Side-chain edits in a minibinder against a DUF3303 domain-containing protein

The target was a DUF3303 domain-containing protein from the Terrabacteria group, possibly a single domain of it. Every structure and reported effect comes from a computer model of the interface, not from measurement.

Target sequence: MLFHITHRHDESTCPLHDEELGNATFGTVLATLEANVDNVIGAWTDPAGHRVFFVVEASDATQILMGLWPIIPAGTADIVPVLDTAKMLAAREEKLKS

Starting design: SIEELKKLLKKYKIKEASIYPEYDEDGEDVYFYIEIYNEKGEQIFEIKIRPPVESASKLLDLLEKYSSNLTAEEFLEFMEKLEEER

Folding the sequences together gives this model.
Amino acid sequence: MLFHITHRHDESTCPLHDEELGNATFGTVLATLEANVDNVIGAWTDPAGHRVFFVVEASDATQILMGLWPIIPAGTADIVPVLDTAKMLAAREEKLKS
Amino acid sequence: SIEELKKLLKKYKIKEASIYPEYDEDGEDVYFYIEIYNEKGEQIFEIKIRPPVESASKLLDLLEKYSSNLTAEEFLEFMEKLEEER
């Protein structure tokens, strides 16, 4: 199952202001996420917006909770189940043909 | 791992966590807030999860064993039990 994850923080909580904190959080989170979820489809950073985005495959949200804990002190995380748009549209198209 | 989580909770002086469900306006979908607090009582992290129905049921069952406010030790125990059920 696919999940979209948005991590947000602000300038006051940005771990990139501290090299050690940045290494312990963002330098570690991708590896921790890969160890706990079934697959990491992608990871992207918006440094100016203080956001990081992930798309992962997981059996349930608990795997993602275990994967994201290195960034616990850095802000918020919004975890939402999502569908592959192309697959969803293809399935809808097949249904409409019947 | 749980051992890495223990180290992070100590490093950032995490005192407690709050875990609670919220339902959407129609009452059909549930999502969970996990709010992490430091020793000063400040919320330093928030996780919002919209799990699939099956995962939501497992989380609700597990939360029945704990209050909505967990000490750092109880939060570690909660996460440990989630890992075991995986």
């Amino acid at each position: 199952m696919l999940f979209h994850i948005t991590h947000r923080h602000d300038e006051s909580t940005c771990p990139l202001h501290d090299e050690e904190l940045g290494n312990a959080t963002f330098g570690t989170v991708l590896a921790t996420l890969e160890a706990n979820v079934d697959n990491v489809i992608g990871a992207w950073t918006d440094p100016a917006g203080h956001r990081v985005f992930f798309v992962v495959e997981a059996s349930d949200a608990t795997q993602i909770l275990m994967g994201l804990w290195p960034i616990i002190p850095a802000g918020t995380a919004d975890i939402v189940p999502v569908l592959d748009t192309a697959k969803m549209l293809a399935a809808r198209e097949e249904k409409l043909k019947s | 791992s749980i051992e890495e989580l223990k180290k992070l909770l100590k490093k950032y002086k995490i005192k407690e966590a709050s875990i609670y469900p919220e339902y959407d306006e129609d009452g059909e979908d549930v999502y969970f807030y996990i709010e992490i607090y430091n020793e000063k009582g400040e919320q330093i992290f928030e996780i919002k999860i919209r799990p699939p129905v099956e995962s939501a049921s497992k989380l609700l069952d597990l939360l029945e064993k704990y209050s909505s406010n967990l000490t750092a030790e109880e939060f570690l125990e909660f996460m440990e039990k989630l890992e075991e059920e995986r």

The 86-residue binder sat with its third strand alongside a target strand, Glu46, Lys48 and Arg50 making backbone hydrogen bonds to target Gly75, Ala77 and Ile79. Its first helix lay against target Trp69, Leu21 and Pro73, and its third against Thr62, Leu65 and Met66. Each variant was compared with the template, the best design up to that point. Edited residues always belong to the binder.

1. Ile49 to Arg, Pro51 to Arg and Pro52 to Ser came together. Ile49 had touched target Ala61 and Ile79, Pro52 target Met1 and Phe3, and Pro51 nothing consistently. Predicted affinity was far lower than the template's. No reliable binding arrangement emerged, perhaps because a charge had entered a nonpolar patch while two stiffening prolines were removed.

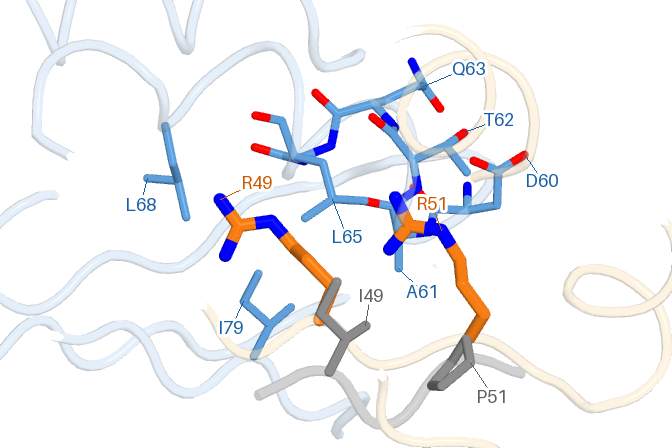
Ile49 to Arg and Pro51 to Arg overlaid on the template's pose near target Ala61, Leu65 and Ile79, with old side chains gray, new ones orange and target residues blue. Only one of the repeated predictions is pictured each time, with dashes for its possible hydrogen bonds; the text goes by what most predictions agree on, which may be fewer bonds.

2. Tyr12 to Ile was paired with Arg50 to Lys. Tyr12 had rested on target Leu21 and Pro73, and Arg50 had bonded through its backbone to target Ile79. The predicted effect on binding was strongly unfavorable. The model could not place the binder with confidence. Lysine can make the same backbone bond, so the lost ring is a plausible but untested cause.

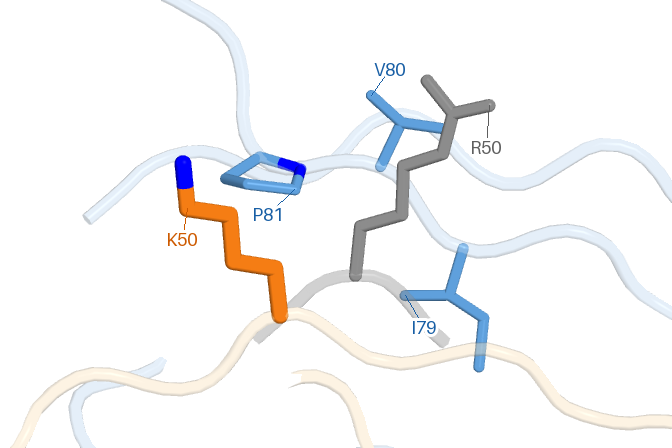
Arg50 to Lys beside target Ile79, Val80 and Pro81.

3. Leu5 to Phe changed a first-helix residue lying against target Trp69. With this edit, the target was expected to be held about equally tightly. Phe5 kept Trp69 and reached target Ile72, and the binder's third helix added contacts, but these brought no clear benefit. Leucine stayed.

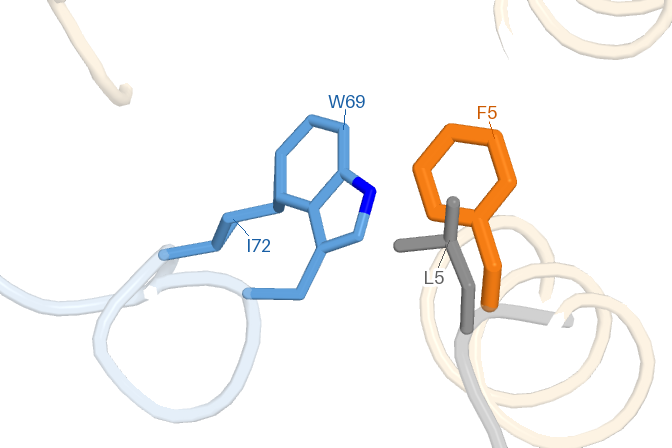
Leu5 to Phe with target Trp69 and Ile72.

4. Ser55 to Leu changed a second-helix residue that had only grazed target Asp60. The computed verdict was an improved binder. Leu55 settled against target Ala61, while binder Phe45 and Ile47 gained contact with target Trp69. The larger nonpolar side chain probably covered surface that serine left open. This variant became the template.

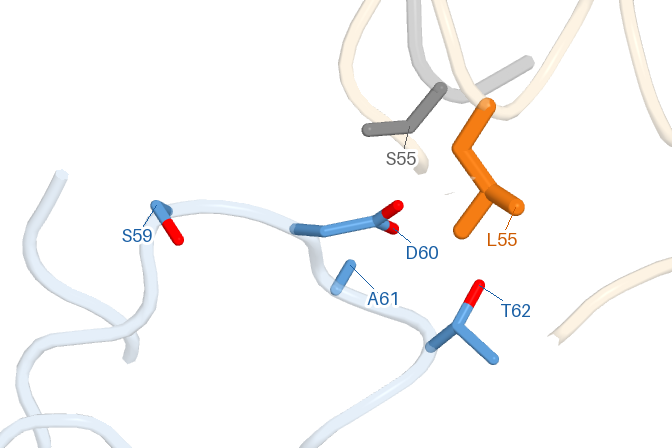
Ser55 to Leu near target Ser59, Asp60, Ala61 and Thr62.

5. The edits were Tyr12 to Phe, Phe45 to Arg and Leu82 to Val. On the target, Tyr12 had touched Leu21, Ile72 and Pro73, Phe45 had covered Trp69 and much of Ile71 through Thr76, and Leu82 had met Thr62. The variant was predicted to engage the target more strongly than the template did. The binder shifted, giving up its backbone bonds to target Gly75. Arg45 hydrogen-bonded to the backbone of target Pro73, Phe12 lay on Leu21, Pro73 and Ala74, and Val82 met Thr62, Leu65 and Met66. The new seating may explain the gain, and all three edits were carried forward without separate credit.

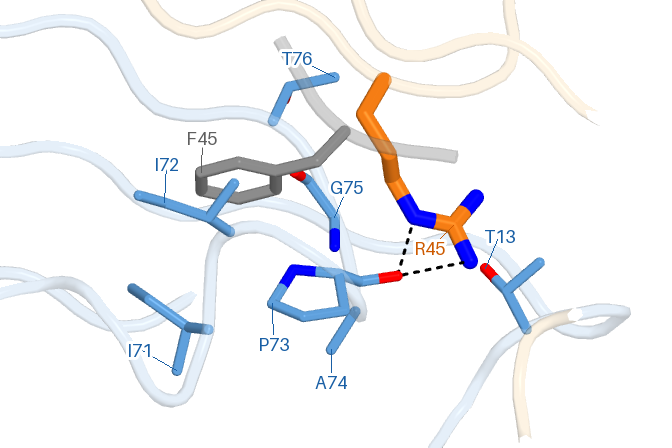
Phe45 to Arg beside target Ile72, Pro73, Ala74 and Gly75.

6. Phe12 to Tyr, Ile49 to Trp and Arg86 to Leu were combined. Phe12 had touched target Leu21, Pro73 and Ala74, Ile49 had contacted Leu65 and Ile79, and Arg86 had hydrogen-bonded to Asn36. In the prediction, this set badly underperformed the template. Its placement was uncertain. Crowding by tryptophan, the added hydroxyl and the lost hydrogen bond were all possible causes.

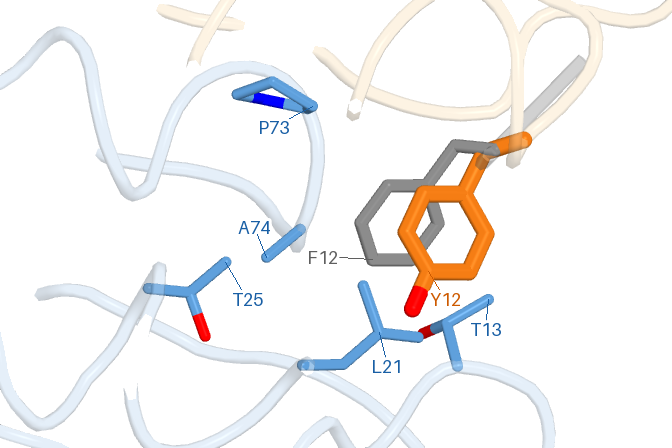
Phe12 to Tyr overlaid on the template's pose near target Leu21, Pro73 and Ala74.

7. Ser18 to Lys and Asp26 to Ser, both without lasting target contacts, accompanied Ile47 to Thr. Ile47 had lain against target Ile72, Thr76 and Ala77. Modelled affinity was higher than the template's. Thr47 only brushed the target, while binder Pro52 picked up target Phe3, Leu59 gained Leu65 and Ile34 lost it. Threonine suits a strand, but the contacts did not clearly explain the gain. All three edits entered the template.

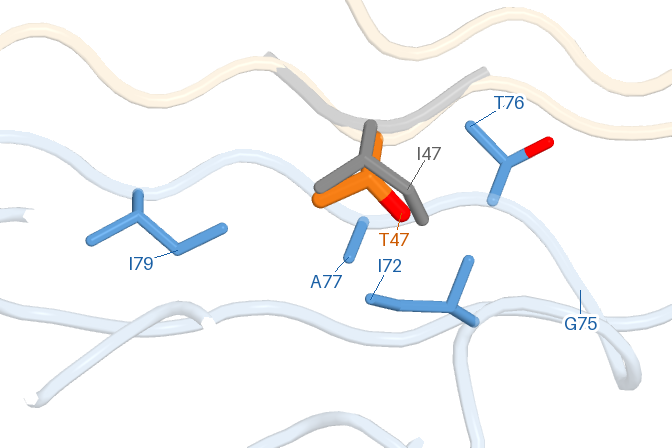
Ile47 to Thr near target Ile72, Thr76, Ala77 and Ile79.

8. Leu59 to Met altered a second-helix residue resting on target Thr62 and Leu65. The computed call on binding was strongly unfavorable. No dependable complex was found. Since the edit stood alone, the site seemed sensitive to shape, with branched leucine fitting where longer, more flexible methionine did not.

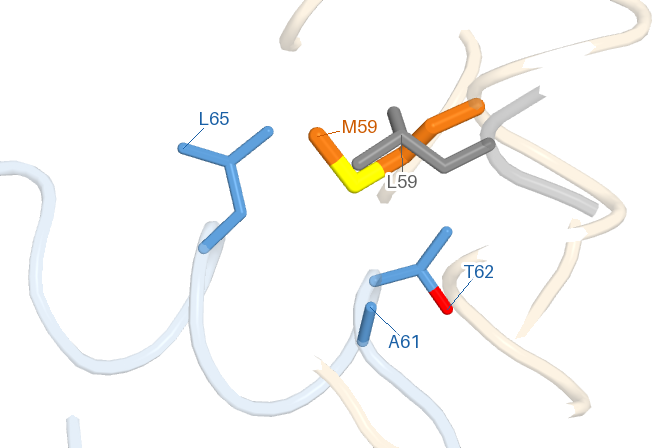
Leu59 to Met overlaid on the template's pose near target Ala61, Thr62 and Leu65.

9. Val82 to Leu restored the original third-helix residue, where valine had touched target Thr62, Leu65 and Met66. With this edit, the target was predicted to be held more weakly. Leu82 kept the same partners, but binder Ile49 and Met79 lost target Leu65 and other contacts rearranged. The extra carbon probably disturbed the surrounding fit, and valine stayed.

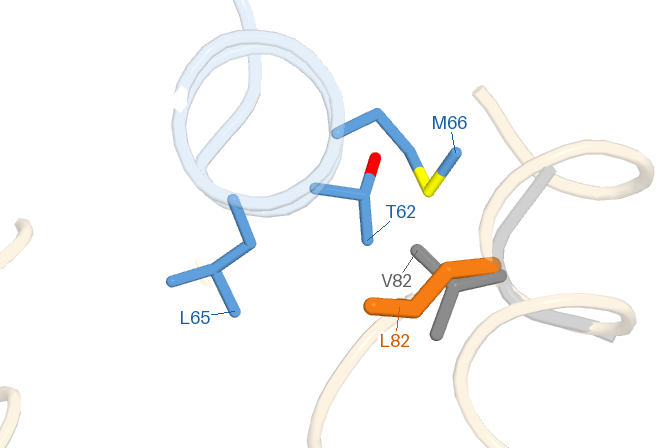
Val82 to Leu against target Thr62, Leu65 and Met66.

10. The edits were Asp29 to Glu, Arg50 to Leu and Met79 to Phe. Asp29 had no regular partner, Arg50 had bonded to target Ile79 and lain along Val80 and Pro81, and Met79 had touched Leu65. The predicted verdict was a severely impaired binder. The model settled on no trustworthy arrangement. A rigid ring may have crowded target Leu65, or the shorter residue 50 may have covered too little.

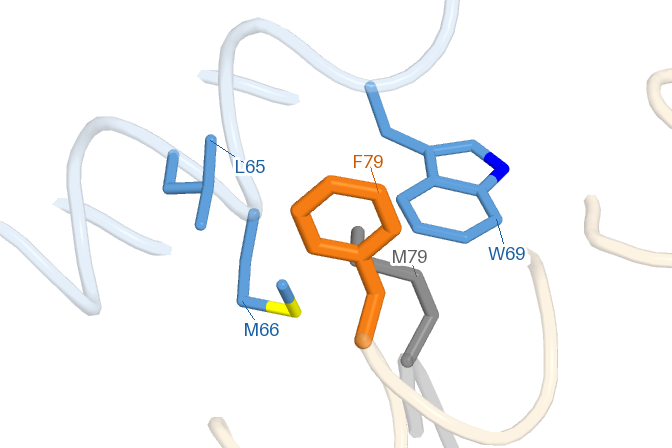
Met79 to Phe near target Leu65, Met66 and Trp69.

11. Ile34 to Phe, Pro52 to Val and Leu55 to Ala came together. Ile34 had skimmed target Leu65 and Ile72. Pro52 and Leu55 had both covered target Met1 and Phe3, with Leu55 also touching Ser59. The modelled variant engaged the target less strongly than the template did. Phe34 reached Leu65 and Ala55 retained a backbone bond to Ala61, but binder residues 51, 52 and 55 all lost target Phe3. Uncovering that ring was a likely cost.

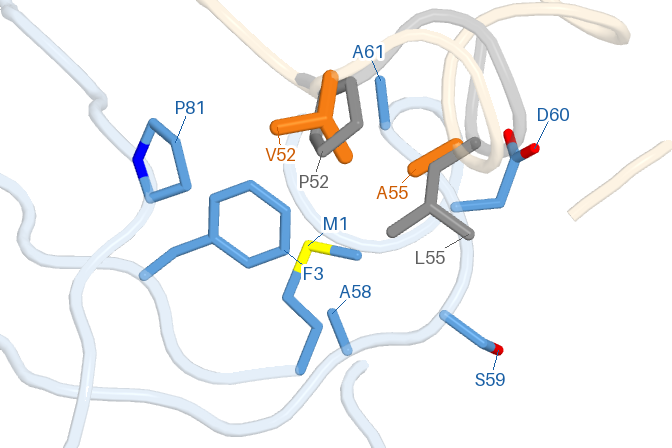
Leu55 to Ala and Pro52 to Val near target Met1, Phe3, Ala61 and Pro81.

12. Phe12 to Tyr was paired with Val82 to Gln. Phe12 had lain on target Leu21, Pro73 and Ala74, and Val82 on Thr62, Leu65 and Met66. The pair was predicted to fall far short of the template. No convincing pose resulted. Both edits brought polar groups to largely nonpolar contacts, where shedding water may have been costly.

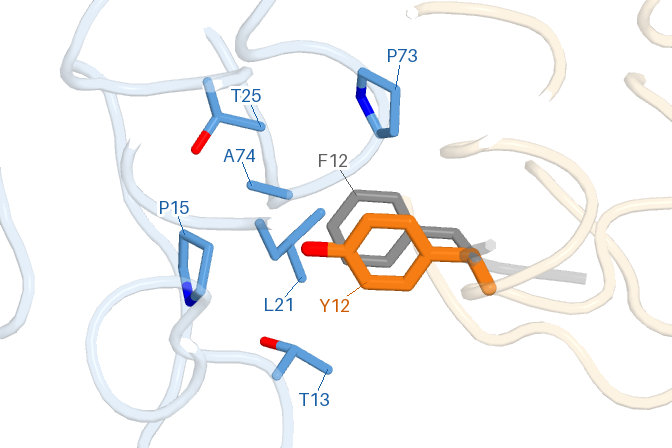
Phe12 to Tyr near target Leu21, Thr25, Pro73 and Ala74.

13. Lys11 to Arg changed a first-helix residue that had formed a salt bridge with target Asp18 and touched Leu21. Predicted affinity was similar to the template's. Arg11 kept the bridge but not the Leu21 contact, suggesting that either positive side chain could serve. Lysine stayed.

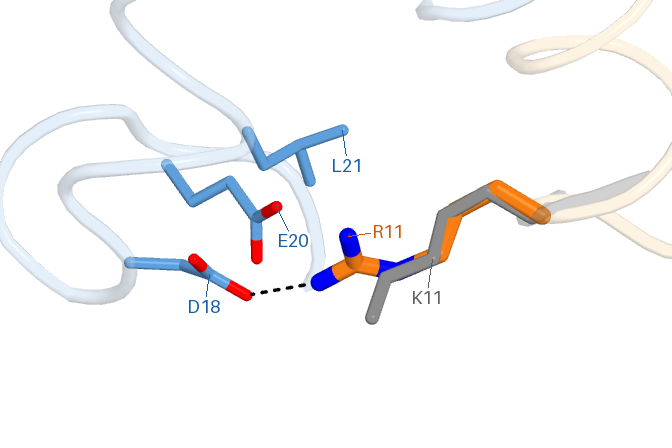
Lys11 to Arg with target Asp18, Glu20 and Leu21.

14. Ser1 to Asp, Leu5 to Ile and Lys48 to Met were combined. Ser1 had grazed target Trp69, Leu5 had touched Trp69 and Pro73, and Lys48 had made backbone bonds to Ala77 and Ile79. The expected effect on binding was strongly unfavorable. The binder's position could not be established. Isoleucine may have suited the helix less well, or the loss of positive charge near target Asp78 may have mattered.

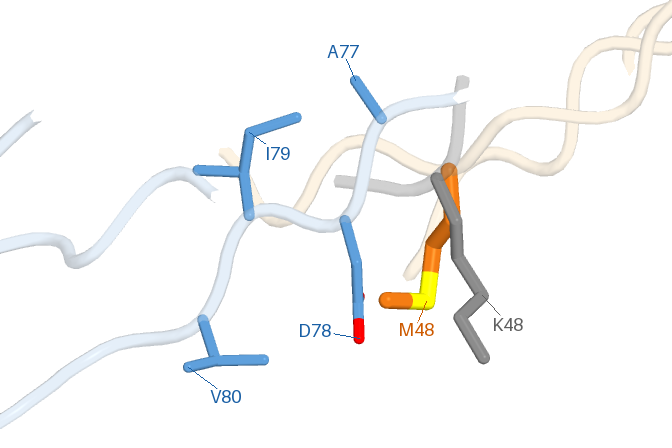
Lys48 to Met overlaid on the template's pose beside target Ala77, Asp78 and Ile79.

15. The edits were Phe12 to Tyr, Arg45 to Phe and Leu55 to Asp. Phe12 and Arg45 had both met target Pro73 and Ala74, Arg45 adding its hydrogen bond, while Leu55 had covered Met1 and Phe3. With these edits, the target was predicted to be held far more weakly. Tyr12 and Asp55 made no lasting contact, and Phe45 touched only target Ile72. Tyr12 and Phe45 had been tolerated in the starting design, so suspicion fell on a charge replacing nonpolar Leu55, though this was not isolated.

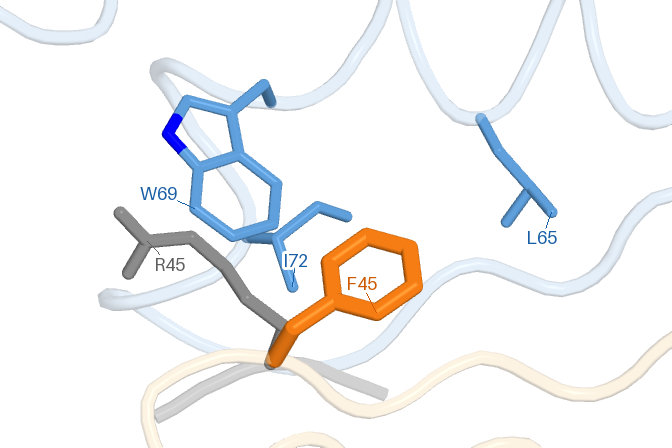
Arg45 to Phe, with the old binder overlaid on the new pose, near target Leu65, Trp69 and Ile72.

16. Ile36 to Leu was paired with Pro51 to Ala. Ile36 had touched target Ile72, and Pro51 target Phe3 and Ala61. The computed verdict was a better binder. Leu36 kept Ile72 and Ala51 kept Phe3, while binder Ile34 regained target Leu65 and Pro52 lost Phe3. These modest changes may have eased the fit, but the contacts gave no firm explanation. Both edits joined the template.

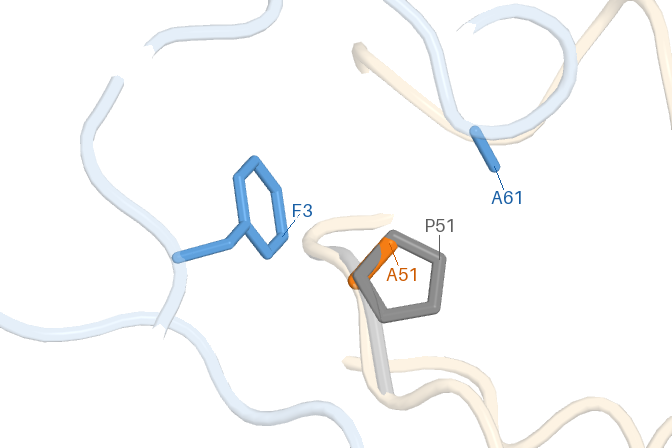
Pro51 to Ala beside target Phe3 and Ala61.

17. Lys58 to Arg changed a second-helix residue lying against target Asp60. The variant was predicted to engage the target about as strongly as the template did. Arg58 made the same contact, and keeping a positive charge beside the acid probably changed little. Lysine was retained.

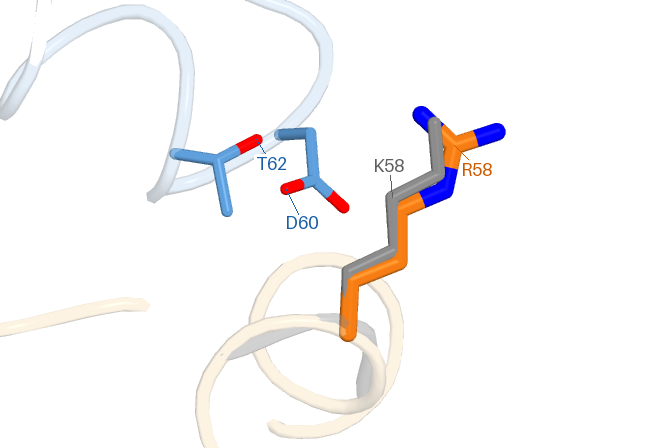
Lys58 to Arg near target Asp60 and Thr62.

18. Arg50 to Lys, Pro52 to Trp and Val82 to Asn came together. Arg50 had bonded to target Ile79 and touched Val80 and Pro81, Pro52 had met Met1 and Pro81, and Val82 had contacted Thr62, Leu65 and Met66. In the prediction, the set greatly underperformed the template. Lys50 preserved its contacts, but Trp52 kept only Met1, Asn82 kept only Thr62, and binder Leu55 lost target Phe3. Thinner nonpolar packing at both sites was the likely cause.

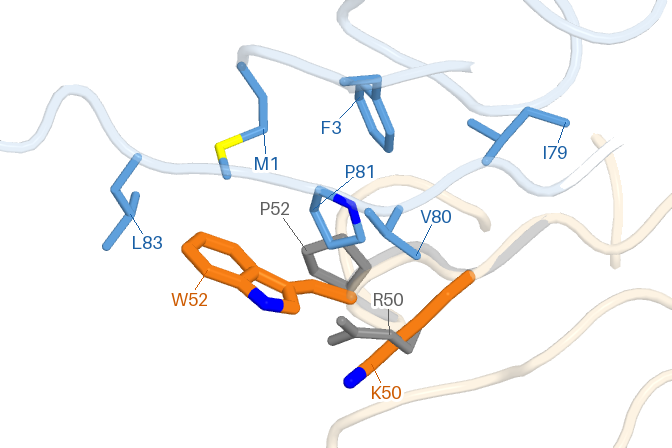
Arg50 to Lys and Pro52 to Trp near target Met1, Phe3, Ile79, Val80 and Pro81.

The best design overall was variant 16, which carried the edits of variants 4, 5 and 7 as well as its own. It was predicted to bind far better than the starting design, with a confidently modelled interface.

Final design: SIEELKKLLKKFKIKEAKIYPEYDESGEDVYFYIELYNEKGEQIRETKIRAPVELASKLLDLLEKYSSNLTAEEFLEFMEKVEEER

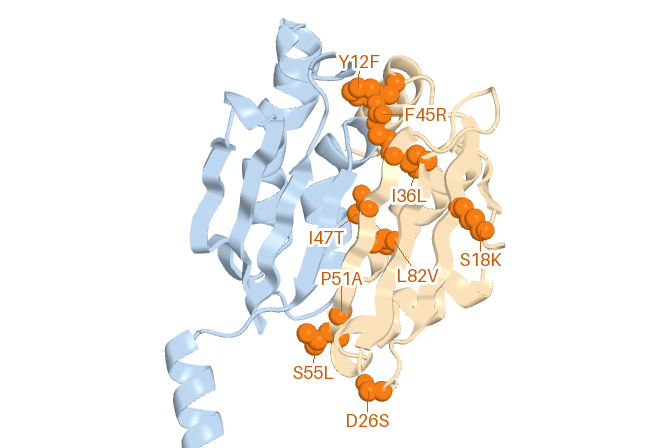
The whole final complex, with the target pale blue, the binder pale orange and side chains that differ from the start as orange spheres.

The predictions favored a binder whose residues 46, 48 and 50 paired through the backbone with target Ala77 and Ile79, flanked by closely fitted nonpolar side chains. Single edits gave the clearest preferences: leucine over serine at 55, near target Met1, Phe3 and Ala61; leucine over methionine at 59; and valine over leucine at 82, the last two against target Thr62 and Leu65.

With less certainty, the predictions favored Phe12 and Arg45 around target Pro73, Leu36 against Ile72, Ile49 against Ile79, and compact residues at 47, 51 and 52. Leucine or phenylalanine served at binder position 5, against target Trp69, and lysine or arginine at 11 and 58, near target acids. Choices to avoid, though seen only in combined edits, were charged or polar side chains at 49, 55 and 82, large rings at 49, 52 and 79, and tyrosine at 12 once the binder had shifted.